# Fitting a small helical binder to peptide deformylase

A tyrosine sits at the end of a strand in this peptide deformylase from the Patescibacteria group, just before a loop carrying lysine and aspartate. Those residues, with nearby strands and helices, form the site for a 63-residue minibinder. All structures and effects described here are computed, and none has been confirmed by experiment.

The target sequence: MIYKILTHPNKELRKKSQKVLVAEICTPEKQKFLINMSKTMITKDGIGLAAPQIGVLKRIITIAYKDKVLVLINPILTKKSWLKEVEEEGCLSVPGVYGLVKRHHKLFVTAYNEQGKKVEFEAKGLLARIIQHEVDHLDGVLFIDKVIKITQGVMPETQ

The starting binder: MTIEERAARGLLTPEEQRRAWRAAKRWYTQRHRIPDPEERERVKEGYRYFLAQILAEVERAAQ

Structure prediction before any mutation:
Amino acid sequence: MIYKILTHPNKELRKKSQKVLVAEICTPEKQKFLINMSKTMITKDGIGLAAPQIGVLKRIITIAYKDKVLVLINPILTKKSWLKEVEEEGCLSVPGVYGLVKRHHKLFVTAYNEQGKKVEFEAKGLLARIIQHEVDHLDGVLFIDKVIKITQGVMPETQ
Amino acid sequence: MTIEERAARGLLTPEEQRRAWRAAKRWYTQRHRIPDPEERERVKEGYRYFLAQILAEVERAAQ
Repeated sequence: MIYKILTHPNKELRKKSQKVLVAEICTPEKQKFLINMSKTMITKDGIGLAAPQIGVLKRIITIAYKDKVLVLINPILTKKSWLKEVEEEGCLSVPGVYGLVKRHHKLFVTAYNEQGKKVEFEAKGLLARIIQHEVDHLDGVLFIDKVIKITQGVMPETQ
Repeated sequence: MTIEERAARGLLTPEEQRRAWRAAKRWYTQRHRIPDPEERERVKEGYRYFLAQILAEVERAAQ
């Protein structure tokens, strides 16, 4: 199943997402949801997706990276580097708009994966950027809130 | 079997997968800065192969 992507200014994109109960991760219903969320991300030509973008206010993100989909549930970001980088970002929920955003170069991630197992790892560069972008969605923050300069398209109105 | 057909079935070689991933990185970060239209289309194709391969892996893991 391919879910509809919610687009700005849909109010659901501004809500804070709730934690997933770890015991629910391996249920058939949640497993089916995680698969469909991953398929939605890829079918819509995205390399990252957060559950609120498909109308589900749960702290779940997916990322297509290297050779697999990373599923991060209840992600917590720590040890954010002083060093930051400015690179271009776009978002499935803000179509046709791209802009420069400053992100931490490196950070530490703690989360649960699609198998209900705790994972901990250091992310840097592109991976750190995508994770920060997707985690912002879980807190109702869109990249256009942080954009320094629009590089393609027009800054959407906030109202 | 074409590279497109292999990607759709999750059958890219490790070298093909690495090339597709490099194209995906470039498409994601630099798509507006590839001046040659033919090169830009080639990078976009690699990104599509990357996504197709990943989709096949997701479908396989679902079974």

Each candidate makes one or more changes to the working design, the best binder up to that point.

## The binder's loop and third helix

What happens when the binder takes H32A, F50W and L51F together? It ranks far worse. Ala32 gives up histidine's hydrogen bond to the target's Gln152 and its packing against Tyr98. Trp50 reaches the target's Ile47 but leaves Tyr65, while Phe51 adds contact with Gly46. Farther along, the helix loses its packing on the target's Lys39. No single change can be blamed.

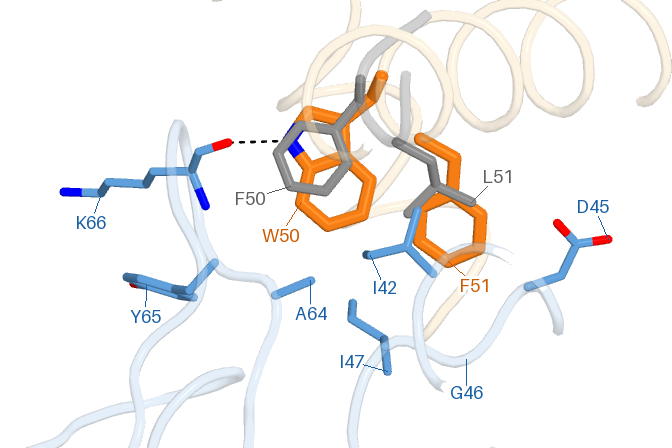
F50W and L51F near Ile42, Ile47 and Tyr65, with old side chains gray, new ones orange and target residues blue. Dashes in these pictures mark polar contacts in a single prediction; the text goes by what most predictions agree on, which may be fewer bonds.

How does A62L fare, near the binder's tip? Predicted binding is weaker. Leucine rests against the target's Ile35 just as alanine does, so the added bulk finds no new partner.

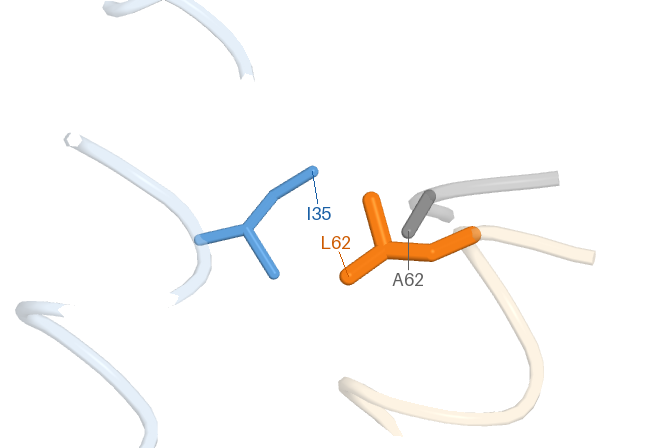
A62L beside the target's Ile35.

And A62K? It also ranks worse. Lysine keeps the Ile35 contact but brings its positive charge close to the target's Lys39. Repulsion may contribute, although the leucine result suggests that size matters too.

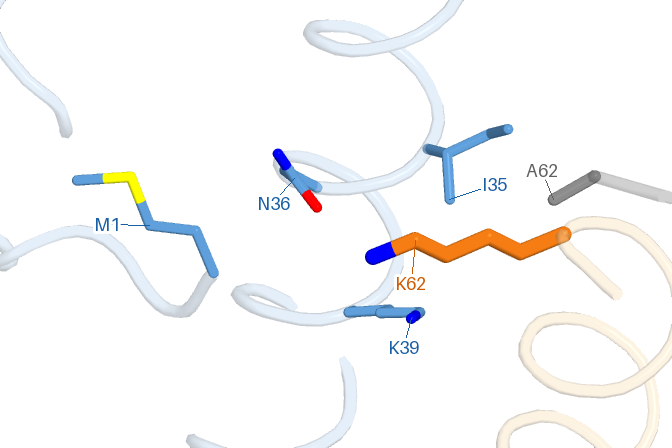
A62K with the target's Ile35 and Lys39.

## The target's Glu88 and Lys39

What about H32S with E59N? The pair is expected to enhance affinity and becomes the working design. Histidine's contacts with the target's Tyr98 and Gln152 go, and Ser32 instead hydrogen-bonds to Glu88 through both side chain and backbone. The backbones of the binder's Thr29 and Arg31 now bond to Glu88 too, as though the smaller residue lets the loop settle closer. Asn59 replaces packing against the target's Lys39 with a hydrogen bond.

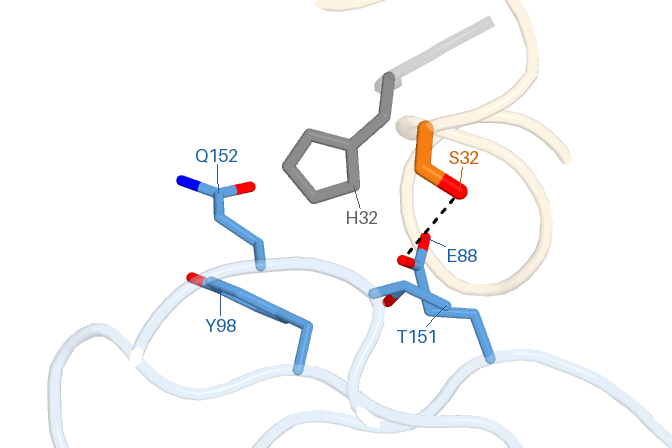
H32S among the target's Glu88, Tyr98 and Gln152.

Does the reversal N59E matter? The ranking is about the same, so Asn59 stays. Glutamate only grazes the target's Lys39, and losing the hydrogen bond costs little. That points to H32S as the source of the previous gain.

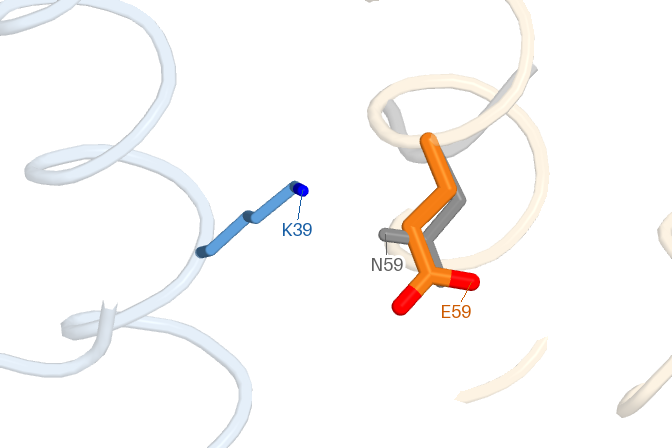
N59E next to the target's Lys39.

## Around the target's Tyr65, Lys66 and Asp67

What does Q17M do? Predicted binding is essentially unchanged, and glutamine is kept. Both side chains lie against the target's Asp67, suggesting that this contact does not need a polar tip.

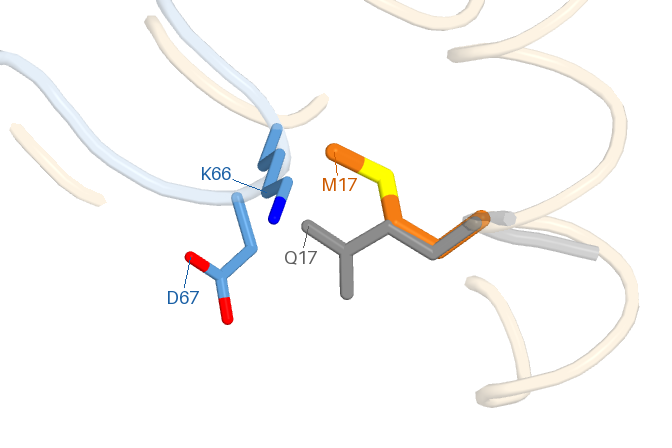
Q17M by the target's Lys66 and Asp67.

How about W21F? This candidate ranks better and is carried forward. Phenylalanine keeps tryptophan's packing on the target's Tyr65 and Lys66 while dropping its contact with Leu126. The smaller ring may fit more comfortably, but the contacts alone do not explain the gain.

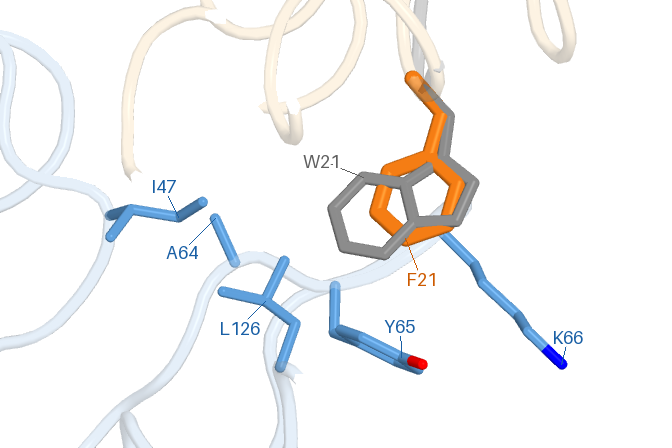
W21F with the target's Tyr65, Lys66 and Leu126.

What comes of E57R? The ranking hardly moves, and the change is left behind. Glutamate has no lasting contact here, whereas arginine forms a salt bridge with the target's Asp67 and a hydrogen bond to its backbone. Exposed charge pairs compete with water, which may be why this one adds so little.

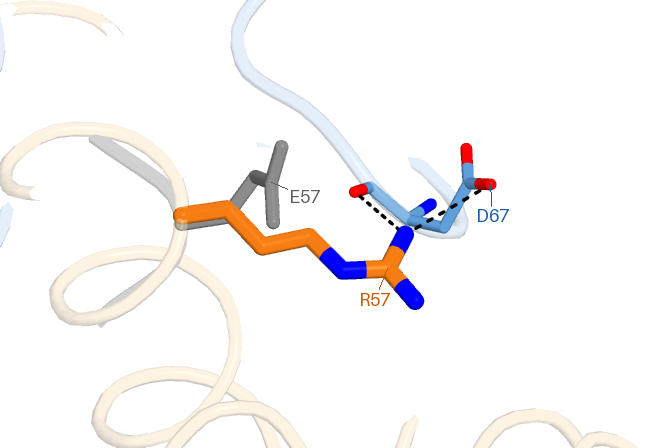
E57R and the target's Asp67.

And if F50W accompanies E57R? The combination is expected to reduce affinity. Arg57 pairs with Asp67 again. Trp50 keeps phenylalanine's contacts with the target's Ala64, Tyr65 and Lys66, adding Ile47 and a hydrogen bond to the Lys66 backbone. However, the binder's Tyr28 loses the target's Ile130. Since E57R alone is neutral, tryptophan is the likelier cause, perhaps through crowding in these surroundings.

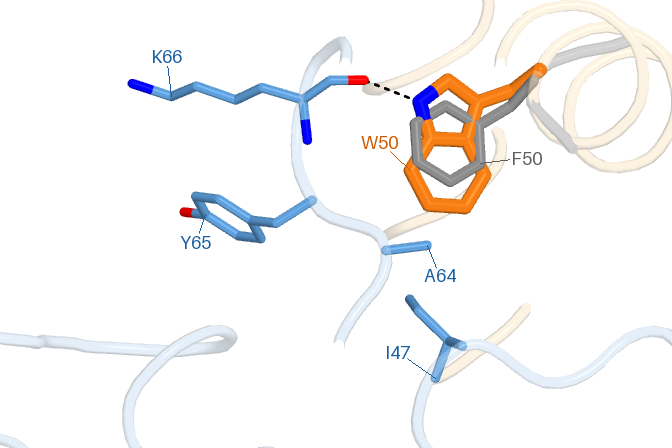
F50W against the target's Ile47, Ala64, Tyr65 and Lys66.

How do Q17A and F50V do together? Predicted binding is far weaker, with no reliable placement of the binder. Alanine cannot make the hydrogen bond that Gln17 can offer the target's Lys66 backbone, and valine is probably too short to cover Ala64 through Lys66 as Phe50 does. Their separate effects are unknown.

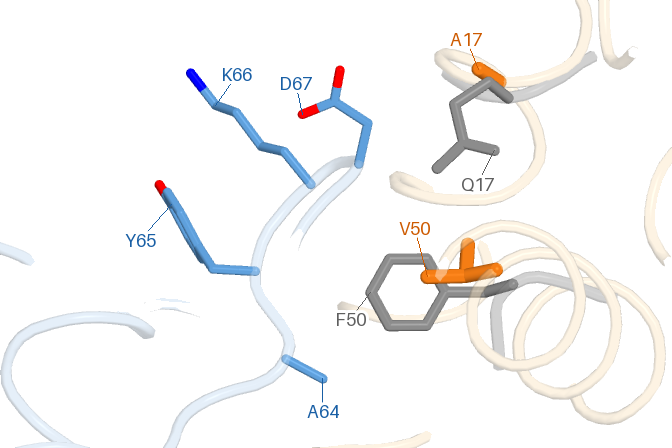
F50V and Q17A near the target's Ala64, Tyr65, Lys66 and Asp67.

## The flanks of the site and the binder's Tyr28

What follows from S32K plus A62W? The candidate ranks worse. Lys32 lies against the target's Gln152, abandoning serine's hydrogen bonds to Glu88. The binder's Arg31 loses its backbone bond there too, and its Arg33 switches salt bridges from Glu87 to Glu88. Trp62 keeps the target's Ile35 and reaches Glu114. Given the earlier results at both positions, either change could be costly.

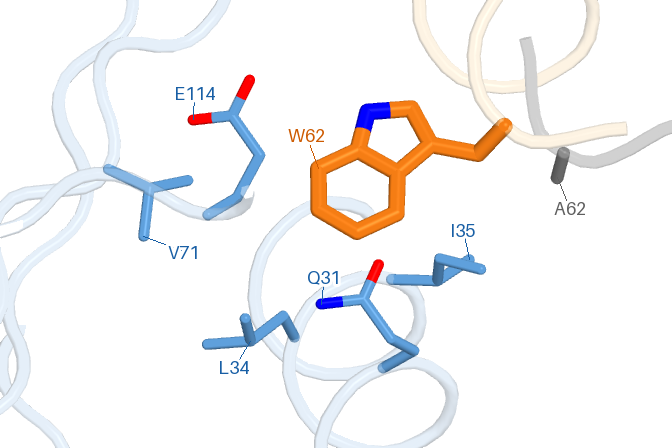
A62W near the target's Ile35 and Glu114.

How does N59E look now that the working design carries Phe21? Predicted affinity stays about level, and Asn59 remains. The hydrogen bond to the target's Lys39 again gives way to a glancing contact, with little consequence.

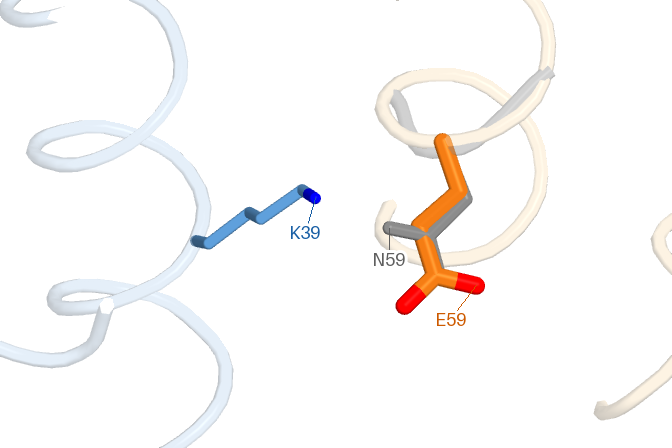
N59E alongside the target's Lys39.

What is the effect of Y28A, F50M and L51I? They rank far worse. Tyr28 covers the target's Ile47, Leu126 and Ile130, a hydrophobic patch that alanine scarcely reaches. Met50 retains only Lys66, and Ile51 keeps Ile42 but loses Asp45. Less buried surface is a plausible cause, though it cannot be pinned on one change.

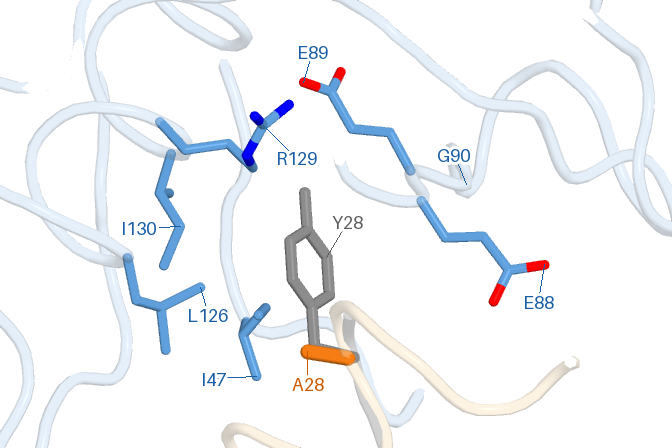
Y28A facing the target's Ile47, Leu126 and Ile130.

What about T29H with Y47N? Predicted binding is much weaker, and the complex has no dependable arrangement. In the working design, Thr29 rests on the target's Glu87 and bonds backbone to backbone with Glu88, while Tyr47 hydrogen-bonds to the Asp45 backbone. Histidine might obstruct that close approach to the strand, but the two changes are not separated.

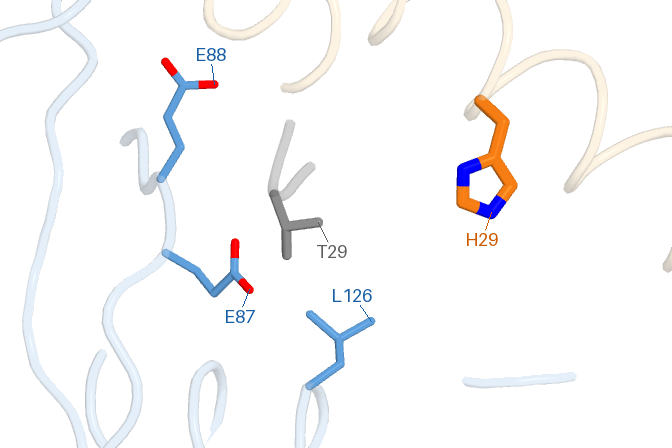
T29H overlaid on the earlier design's pose, with the target's Glu87 and Glu88.

## The third helix against the target's Ile42 and Ala64

What does F50N do alone? It is expected to reduce affinity sharply. Phenylalanine spreads across the target's Ala64, Tyr65 and Lys66, whereas asparagine merely brushes Lys66. This isolated change suggests that the position needs a large, mostly nonpolar side chain.

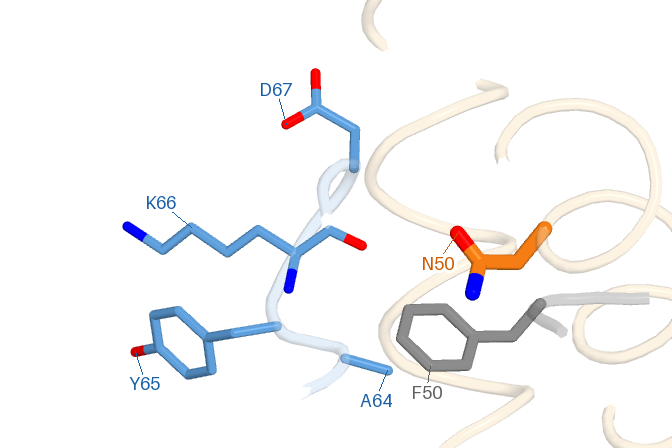
F50N by the target's Ala64, Tyr65 and Lys66.

How do Q30A, L51I and L55P fare? They rank far worse, and no trustworthy pose emerges. Gln30 has only marginal contact to lose, but both leucines press on the target's Ile42, with Leu51 also meeting Asp45 and Leu55 meeting Lys39. Proline interrupts a helix's backbone hydrogen bonding, making L55P a natural but unproven suspect.

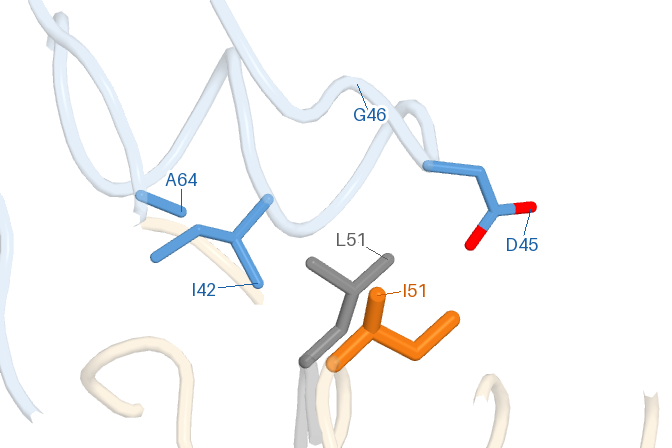
L51I overlaid on the earlier design's pose, near the target's Ile42 and Asp45.

What happens with P35T, Y47A and F50W? Predicted binding is stronger, and all three enter the working design. The binder's position 35 has no stable target contact before or after. Ala47 gives up tyrosine's hydrogen bond to the target's Asp45 backbone, and the binder's Tyr28 takes it over, leaving Leu126 and Ile130. The binder's Phe21 now reaches Leu126.

Trp50 again adds the target's Ile47 and bonds to the Lys66 backbone, while the binder's Gln17 loses its own bond there. Both earlier Trp50 candidates retain Tyr47, so removing that ring may make room for tryptophan. This is an inference, and P35T could also contribute.

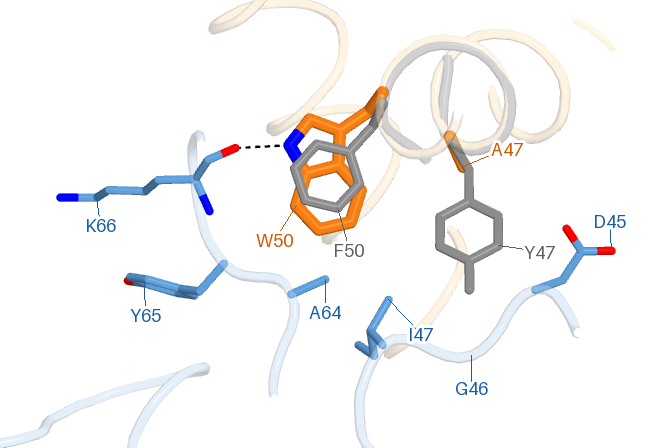
F50W and Y47A near the target's Asp45, Ile47, Tyr65 and Lys66.

What about I54F? It ranks far worse, leaving the binder's position uncertain, and is dropped. Ile54 nestles among the target's Ile42, Asp67 and Lys68, where a rigid aromatic ring is probably too bulky.

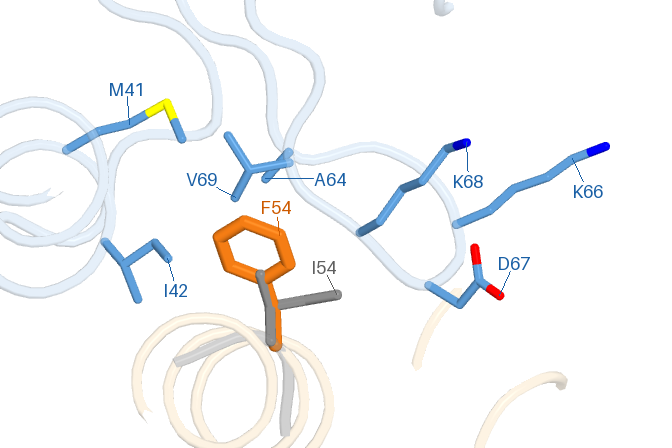
I54F overlaid on the earlier design's pose, among the target's Ile42, Asp67 and Lys68.

## The whole interface

The best design carries W21F, H32S, P35T, Y47A, F50W and E59N. It ranks far better than the start, and its interface is predicted with confidence.

Its sequence: MTIEERAARGLLTPEEQRRAFRAAKRWYTQRSRITDPEERERVKEGARYWLAQILAEVNRAAQ

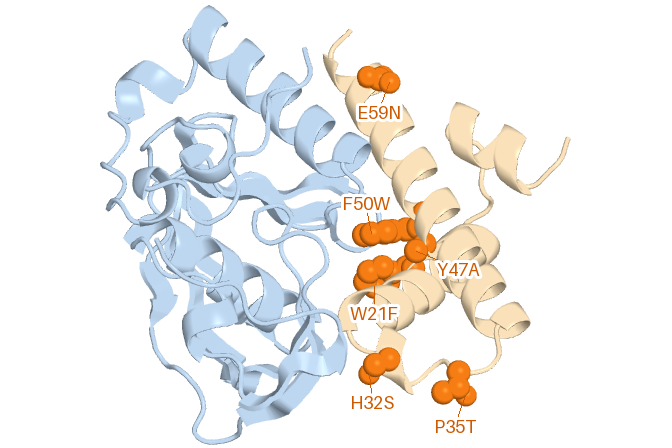
The final complex, with the target pale blue, the binder pale orange and side chains that differ from the start as orange spheres.

The predictions favor an aromatic core against the target's Ile47 and Ala64 through Lys66. That means phenylalanine at binder position 21, tyrosine at 28, and a large ring at 50, where tryptophan is favored only alongside Ala47 and Thr35. Beside it, the binder's Leu51, Ile54 and Leu55 cover the target's Ile42 with aliphatic side chains. At the other edge, a small polar serine at 32 helps the binder's loop hydrogen-bond to the target's Glu88.

The predictions disfavor a small polar residue at binder position 50, a phenylalanine at 54 and bulkier replacements for Ala62, and proline within the third helix is best treated as a risk. The changes tried alone at 17, 57 and 59 matter little, even when they add a salt bridge. On this target, the modelled gains seem to come from side chains sized to their surroundings.